Q: The target is a PqqD family protein from Blautia, with this sequence: MKIREGFVIREIGGEILGVATGGAAEDFHGMLVLNETAREIWNGLEAGKSEADILELIVERYDVEEETARKDMKHMIEKMKEAGILIP

The starting antibody Fv, numbered sequentially along each chain (H: heavy, L: light, target residues unprefixed), is: VH: EVHLLESGGNLVQPGGSLRLSCAASGFISSILGMSWVRQAPGKGLEWVSGVIIVDDRTDYADAVKGRFTITRDNSKNTLYLQMNSLRAEDTAIYYCAKQSYYLLSPFFDSWGQGTLVTVSS VL: DIQMTQSPSSLSASVGDRVTITCQASQDILTDLAWYQQKPGKAPELRIYDATRLQTGVPSRFSGSGSGTDFTFTISSLQPEDIATYYCQQSHRGTVTFGPGTKVDIK

The two are predicted to dock like this:
């Protein structure tokens, strides 16, 4: 699974946003706000990494329990799929 | 942190006009959206209008479309609600609220104290 | 239009009781639901966002659960300062609707 073409990360007013550009902006009307670990998940998905590889990176680089990181990543992926940001 | 202060509520006759203001202060760079939410006496909360700050998109509840206009003055960090053709059912406390988001889920995490609008003959 | 209902419309409970309020959406809203507390004469205050997440500074006796159409707000041990009206709010796909509210009183 991967992030749909036309979505990019931007920082606006101290917030980290996933924003739609080009053709994606015509049919996406939500606002995706990311914290630091969500930004890492975004970067991993954009690079085509598996959930397992991304989870390993998060646990290695951040002071977070594996179970918590796993649940948060699953939640973020589910939200992105339902919004049409993440495709098979 | 963000602080919001509404003003401009008053007594007005049906058919009249009124402009509400909401002054924002504090960490205003974190504001991604703002809304007006009203509450009639003894009733629940009703969303009225909102603006997404980053691209100035506005939206309105059906009950107020064509009568109310939301605008913003970036230089003063102030949100406005121009209310025209006022009706008795517009009588309410009007709150200004800051929109925040968790992923794609918006919510209102800062509220002003409200300003009372009374529409009566 | 997404319609929101809450149950009960009001309740009375004793200090220390577990209080449960439910909220139902007319269609699937995933987790796009927040809970607000409004004390008499005051503005609403956020308690729960994204259905289950506790806002910063909110006491741990408050919690939220649910997804889809059925949501629950719980106060594990009711305190005198929890006397308020509680509102759920959906925000799915940019639309905003509040529930009708649940008034909580102390016996």

A: All structures and binding effects here are computed predictions, not experimental findings.

Q: What does H:L103S + L:D50I do?

A: Predicted binding is much weaker. In the parent sequence, H:L103 in CDR-H3 rests against L32, M76 and K79 and shares a backbone hydrogen bond with V33. L:D50 in CDR-L2 hydrogen-bonds to H75 and forms a salt bridge with K79. The candidate has no reliable pose, plausibly because it gives up both hydrophobic bulk and a complementary charge.

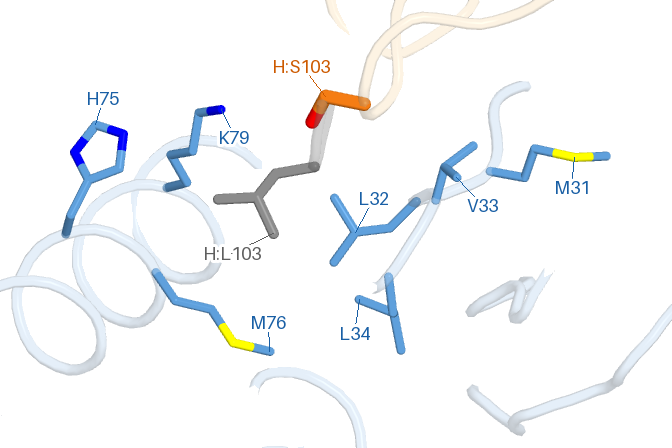
H:L103S near L32, V33, M76 and K79, with the old side chain gray, the new one orange and target residues blue. Throughout, dashed lines are the polar contacts of just the one model drawn; some don't hold up in repeat predictions, and the text doesn't count them.

Q: And H:Y101H + L:D50Y?

A: This is expected to reduce affinity sharply, and the placement becomes uncertain. H:Y101 lies against M31 and V33, where histidine would offer a smaller, more polar ring. Tyrosine at L:50 cannot replace the charge pairing with K79.

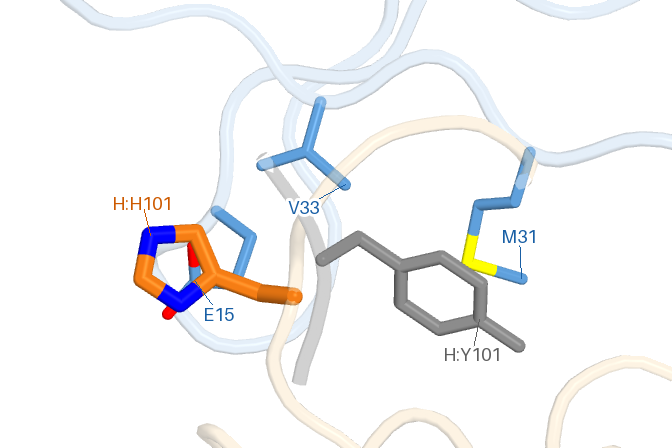
H:Y101H near E15, M31 and V33, overlaid on the parent pose.

Q: What about H:V54R + H:L103R?

A: The calculation strongly disfavors it and settles on no clear pose. H:V54 in CDR-H2 touches I12 and M31, so both arginines bring charge to largely nonpolar sites. At H:103, nearby K79 may add repulsion.

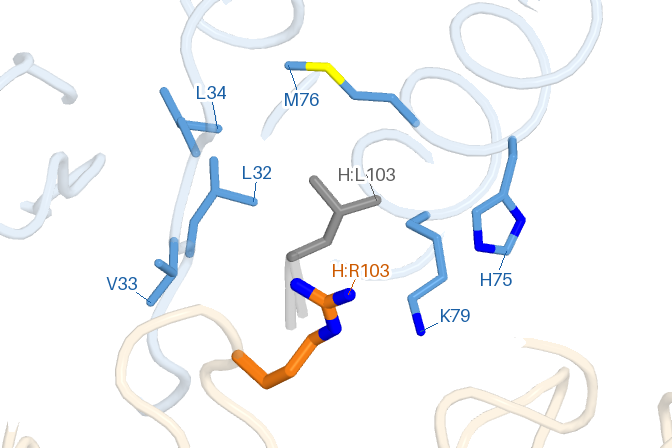
H:L103R near L32, M76 and K79, overlaid on the parent pose.

Q: How does H:L103Y + H:S105Y + L:D50W fare?

A: Predicted affinity decreases greatly, with no dependable binding geometry. All three original residues reach K79, though H:S105 only grazes it. Large rings could crowd that spot, and the L:D50 salt bridge is no longer possible.

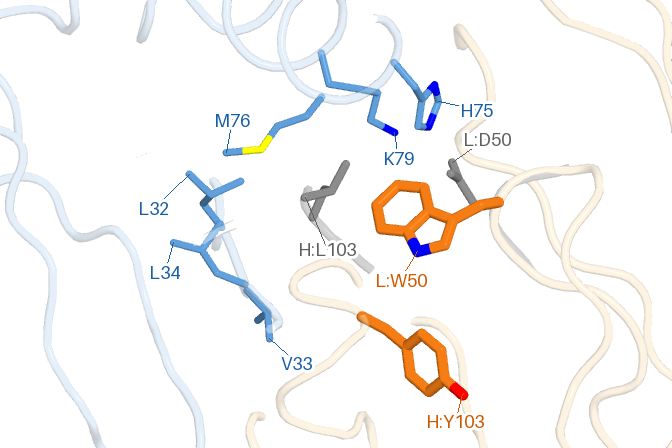
H:L103Y + L:D50W near H75, M76 and K79, overlaid on the parent pose.

Q: What happens with H:Q99R + H:F108L + L:T31W?

A: Predicted binding is stronger, and this becomes the parent sequence. In CDR-L1, L:T31 touched H75 and hydrogen-bonded to K79. Tryptophan spreads across H75, E78 and K79, a helical face whose side chains can support a broad ring. H:Y102 and H:L103 gain backbone hydrogen bonds to K79, and H:L104 gains one to M31, while H:L104 and L:D32 lose their K79 contacts. Neither changed heavy-chain position steadily touches the target, but they could shape CDR-H3, so the credit cannot be assigned to tryptophan alone.

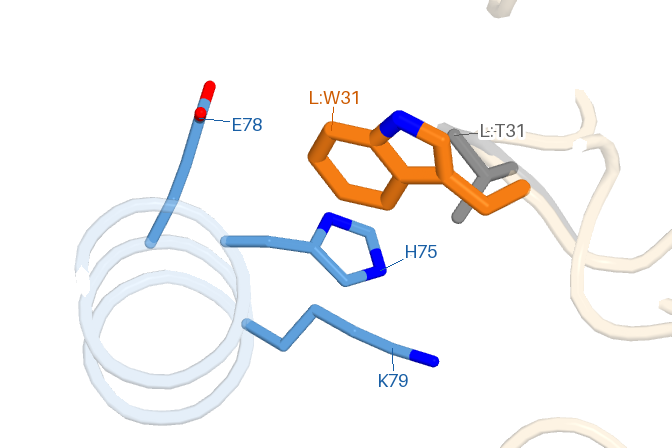
L:T31W beside H75, E78 and K79.

Q: What follows from H:L103G + L:W31H + L:R53K?

A: It is predicted to weaken binding severely, leaving the pose unresolved. Glycine removes the side chain that meets M76 and K79, and histidine offers the helix less surface. Lysine keeps the charge with which L:R53 pairs with D72, making the lost bulk the likelier cause.

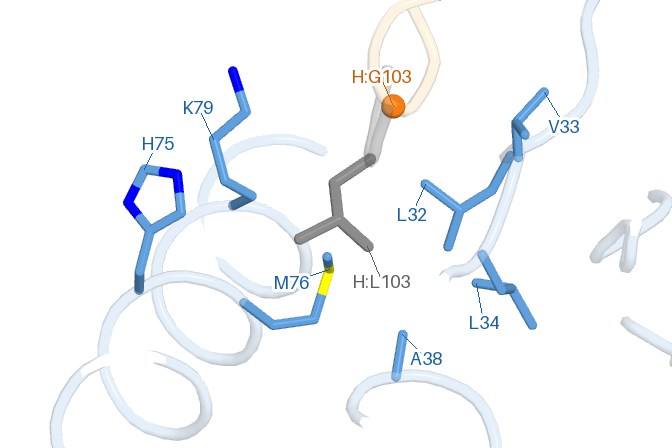
H:L103G near L32, V33, M76 and K79.

Q: And H:L104A + H:S105E + L:L30K?

A: Predicted binding is far weaker. H:L104 nestled among F28, G30, M31 and L32, whereas alanine only brushes the last two. L:K30 makes scant contact with E78 and E82, losing leucine's fit against E82, and H:E105 merely skims K79. The L:D32 salt bridge returns, but other K79 contacts go. Placing opposite charges nearby apparently does not make up for lost packing.

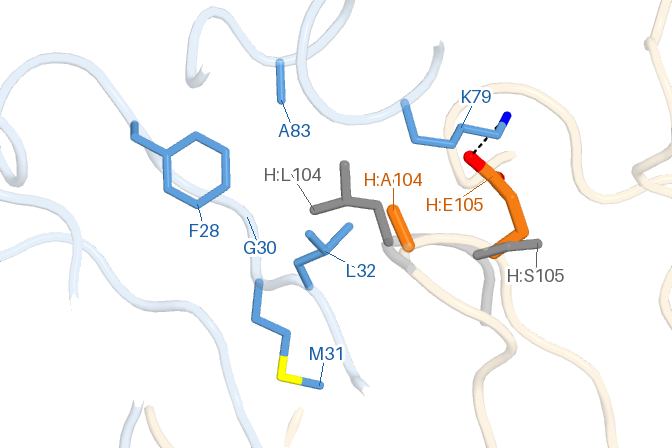
H:L104A + H:S105E near F28, M31, L32 and K79.

Q: How about H:S30A + H:R57Y + H:Y101E?

A: Predicted affinity decreases. H:A30 loses serine's faint contact with E15, while H:Y57 sits more firmly against H29 than arginine did. H:E101 keeps M31 and V33 and adds a hydrogen bond to the M31 backbone. Elsewhere, gains offset the loss of H:L104 against G30 and L:W31 against K79, so contacts alone do not explain the result. Partly burying a charge may be costly.

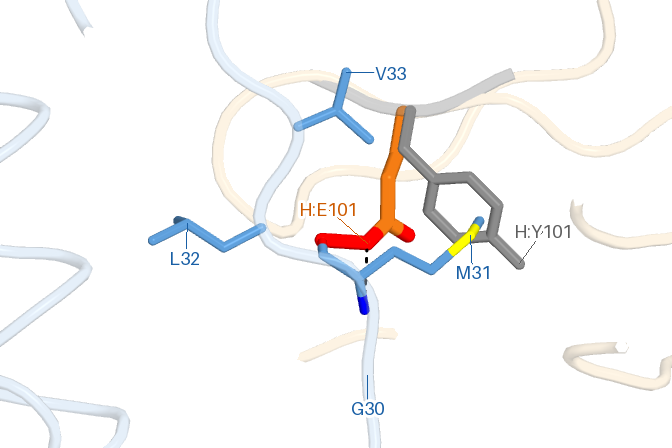
H:Y101E beside G30, M31, L32 and V33.

Q: What does H:Y101P + H:S105T give?

A: It is heavily disfavored by the calculation, and no pose is trustworthy. Proline removes the ring covering M31 and V33 and may distort CDR-H3. Threonine, near K79, is chemically the milder change.

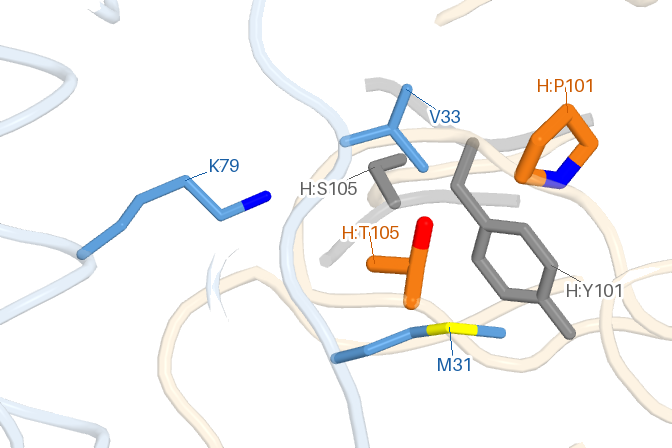
H:Y101P + H:S105T near M31, V33 and K79.

Q: And H:S29G + H:R57Y + L:D50N?

A: Expected affinity falls steeply, and the docking is uncertain. H:S29 touched G13, and H:R57 only grazed H29. Asparagine resembles L:D50 in shape but is neutral, which hints that the charge facing K79 matters, though the other changes could contribute.

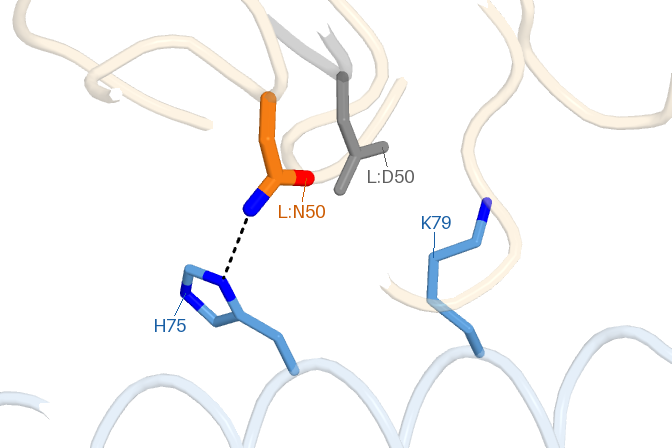
L:D50N near H75 and K79.

Q: What comes of H:L103F + L:R53N?

A: This is expected to enhance affinity, and both changes enter the parent sequence. Phenylalanine keeps the V33 backbone bond and M76 contact, leaves K79, and reaches L32, L34, A38, D72 and H75. A nonpolar ring seems to suit this pocket between strand and helices. L:N53 exchanges the D72 salt bridge for a hydrogen bond to K71. H:L32 and H:I52 gain contacts along L17, M31 and V33, while H:L104 loses G30 and M31.

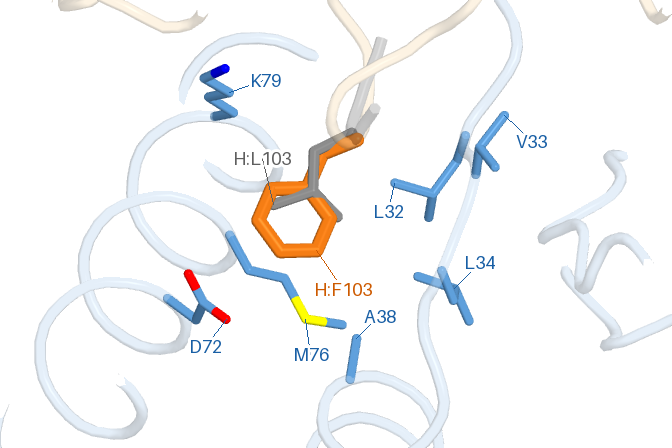
H:L103F among L32, V33, L34, A38, D72 and M76.

Q: What about H:F103L + H:F107K?

A: Predicted affinity decreases markedly. Leucine retains the V33 backbone bond and touches L32, M76 and K79, but no longer reaches L34 or A38. H:L32 loses V33, H:I52 loses M31, and H:R57 loses a bond to the G30 backbone. H:107 has no steady target contact either way, so any effect of lysine is probably indirect.

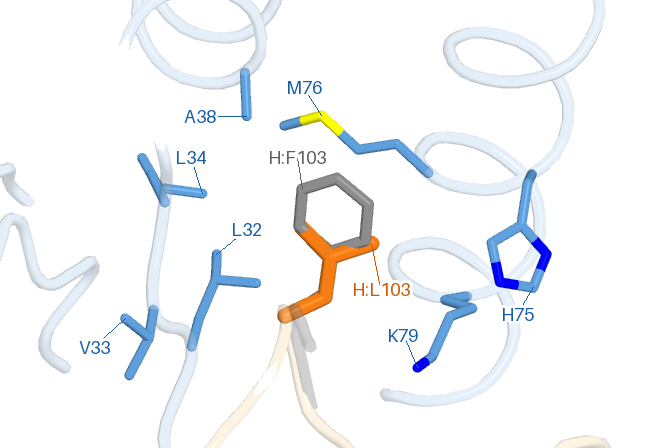
H:F103L near L32, L34, A38, M76 and K79.

Q: And H:F103L + H:P106L + H:F107K?

A: The calculation favors it over the parent sequence, so all three changes carry forward. H:L103 trades the ring's wider reach for contact with K79, including a backbone hydrogen bond, and keeps M76 and V33. H:L32 gains I12 but loses V33, H:I52 gains G30, and H:R57 shifts from H29 to the F28 backbone. Only H:P106L separates this from the previous candidate, so it accounts for the turnaround in this background. It has no steady target contact, and removing proline may let CDR-H3 settle differently.

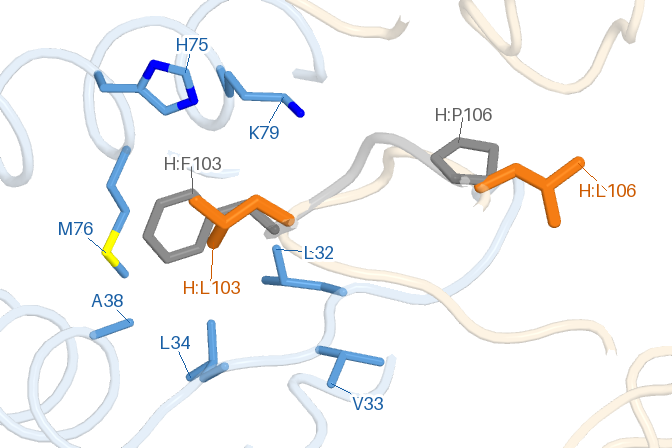
H:F103L + H:P106L, with target residues L32, V33, M76 and K79.

Q: How does H:S29A + H:Y101D + H:L104F do?

A: Predicted binding is much weaker, with no convincing pose. H:S29 had little contact with G13 to lose. Aspartate puts a short, charged group where tyrosine covered G30, M31 and V33, and phenylalanine may fit poorly in leucine's place beside F28 and L32.

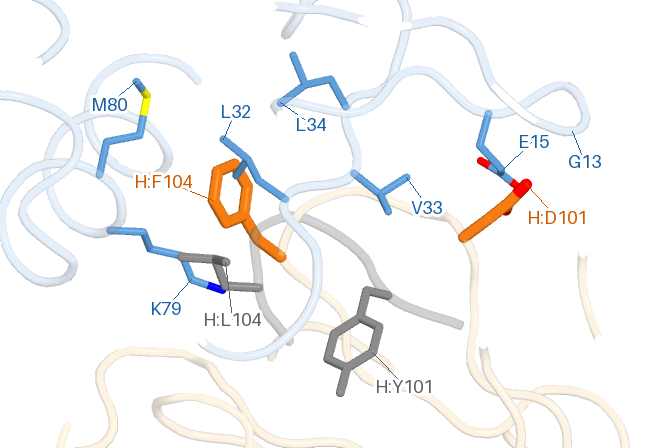
H:L104F + H:Y101D near E15, L32, V33 and K79, overlaid on the parent pose.

Q: What of H:R57K + H:L104F + L:W31D?

A: A large drop in affinity is predicted. H:K57 bonds to the backbone of A25 and F28 instead of F28 and G30. H:F104 keeps leucine's contacts and extends to A83 and I85. L:D31 touches and hydrogen-bonds to H75 but gives up E78 and K79. Losing the broad ring and placing an acid near E78 may be responsible, though no change is isolated.

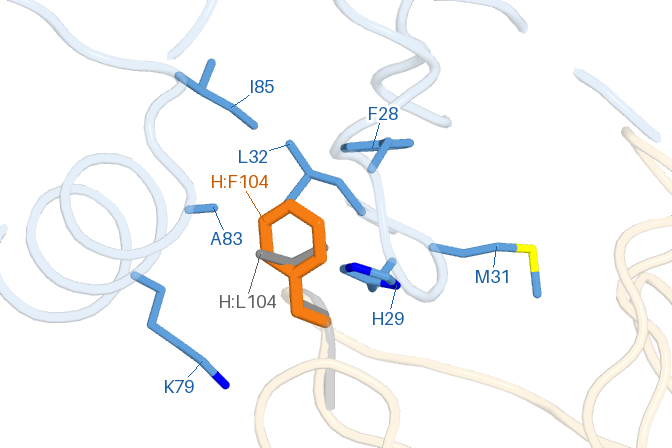
H:L104F among F28, M31, L32, A83 and I85.

Q: And H:L32V + H:L104V + L:G94E?

A: It is predicted to weaken binding considerably. In CDR-H1, H:V32 keeps E15 but loses I12, L17 and M31. H:V104 keeps F28 but loses L32 and the M31 backbone bond. In CDR-L3, L:E94 goes beyond glycine's glancing contact with H29 to meet G30 and bond to its backbone. That apparently cannot compensate for the shorter hydrophobic side chains.

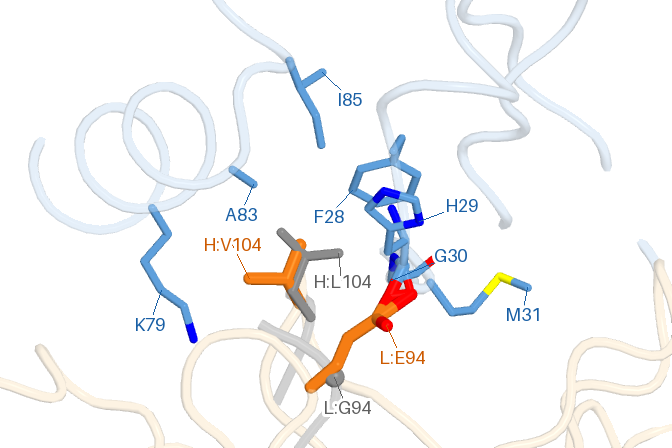
H:L104V + L:G94E near F28, H29, G30 and M31.

Q: Which design comes out best overall?

A: It carries H:Q99R + H:P106L + H:F107K + H:F108L + L:T31W + L:R53N, with H:103 back at leucine. Its interface is confidently modelled, and predicted binding is far stronger than at the start.

Its sequence is: VH: EVHLLESGGNLVQPGGSLRLSCAASGFISSILGMSWVRQAPGKGLEWVSGVIIVDDRTDYADAVKGRFTITRDNSKNTLYLQMNSLRAEDTAIYYCAKRSYYLLSLKLDSWGQGTLVTVSS VL: DIQMTQSPSSLSASVGDRVTITCQASQDILWDLAWYQQKPGKAPELRIYDATNLQTGVPSRFSGSGSGTDFTFTISSLQPEDIATYYCQQSHRGTVTFGPGTKVDIK

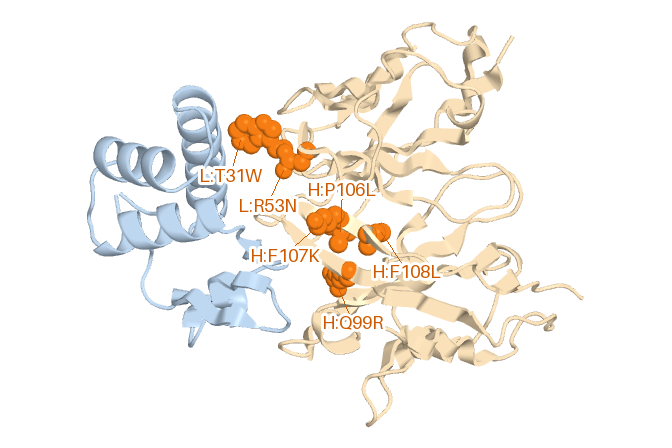
The final complex, with the target pale blue, the binder pale orange and side chains that differ from the start as orange spheres.

Q: What does this target want from a binder?

A: The predictions favor a hydrophobic CDR-H3 lying along M31 to V33 and hydrogen-bonding to their backbone. That means tyrosine at H:101, leucine at H:104, and leucine or phenylalanine at H:103, depending on the surrounding sequence. H:L32 and H:I52 extend the nonpolar cover, while H:R57 binds the F28 and G30 backbone.

On the helix, they favor a broad ring at L:31 and acids at L:32 and L:50 facing K79, with L:L30, L:H92 and L:R93 engaging E82. Loop residues without steady target contact also matter, as H:P106L shows.

The calculation disfavors candidates that shorten the leucines at H:32, H:103 or H:104, put charge or tyrosine at H:103 or phenylalanine at H:104, or replace H:Y101, L:W31 or L:D50. These changes all came in combinations, so their individual predicted costs remain uncertain.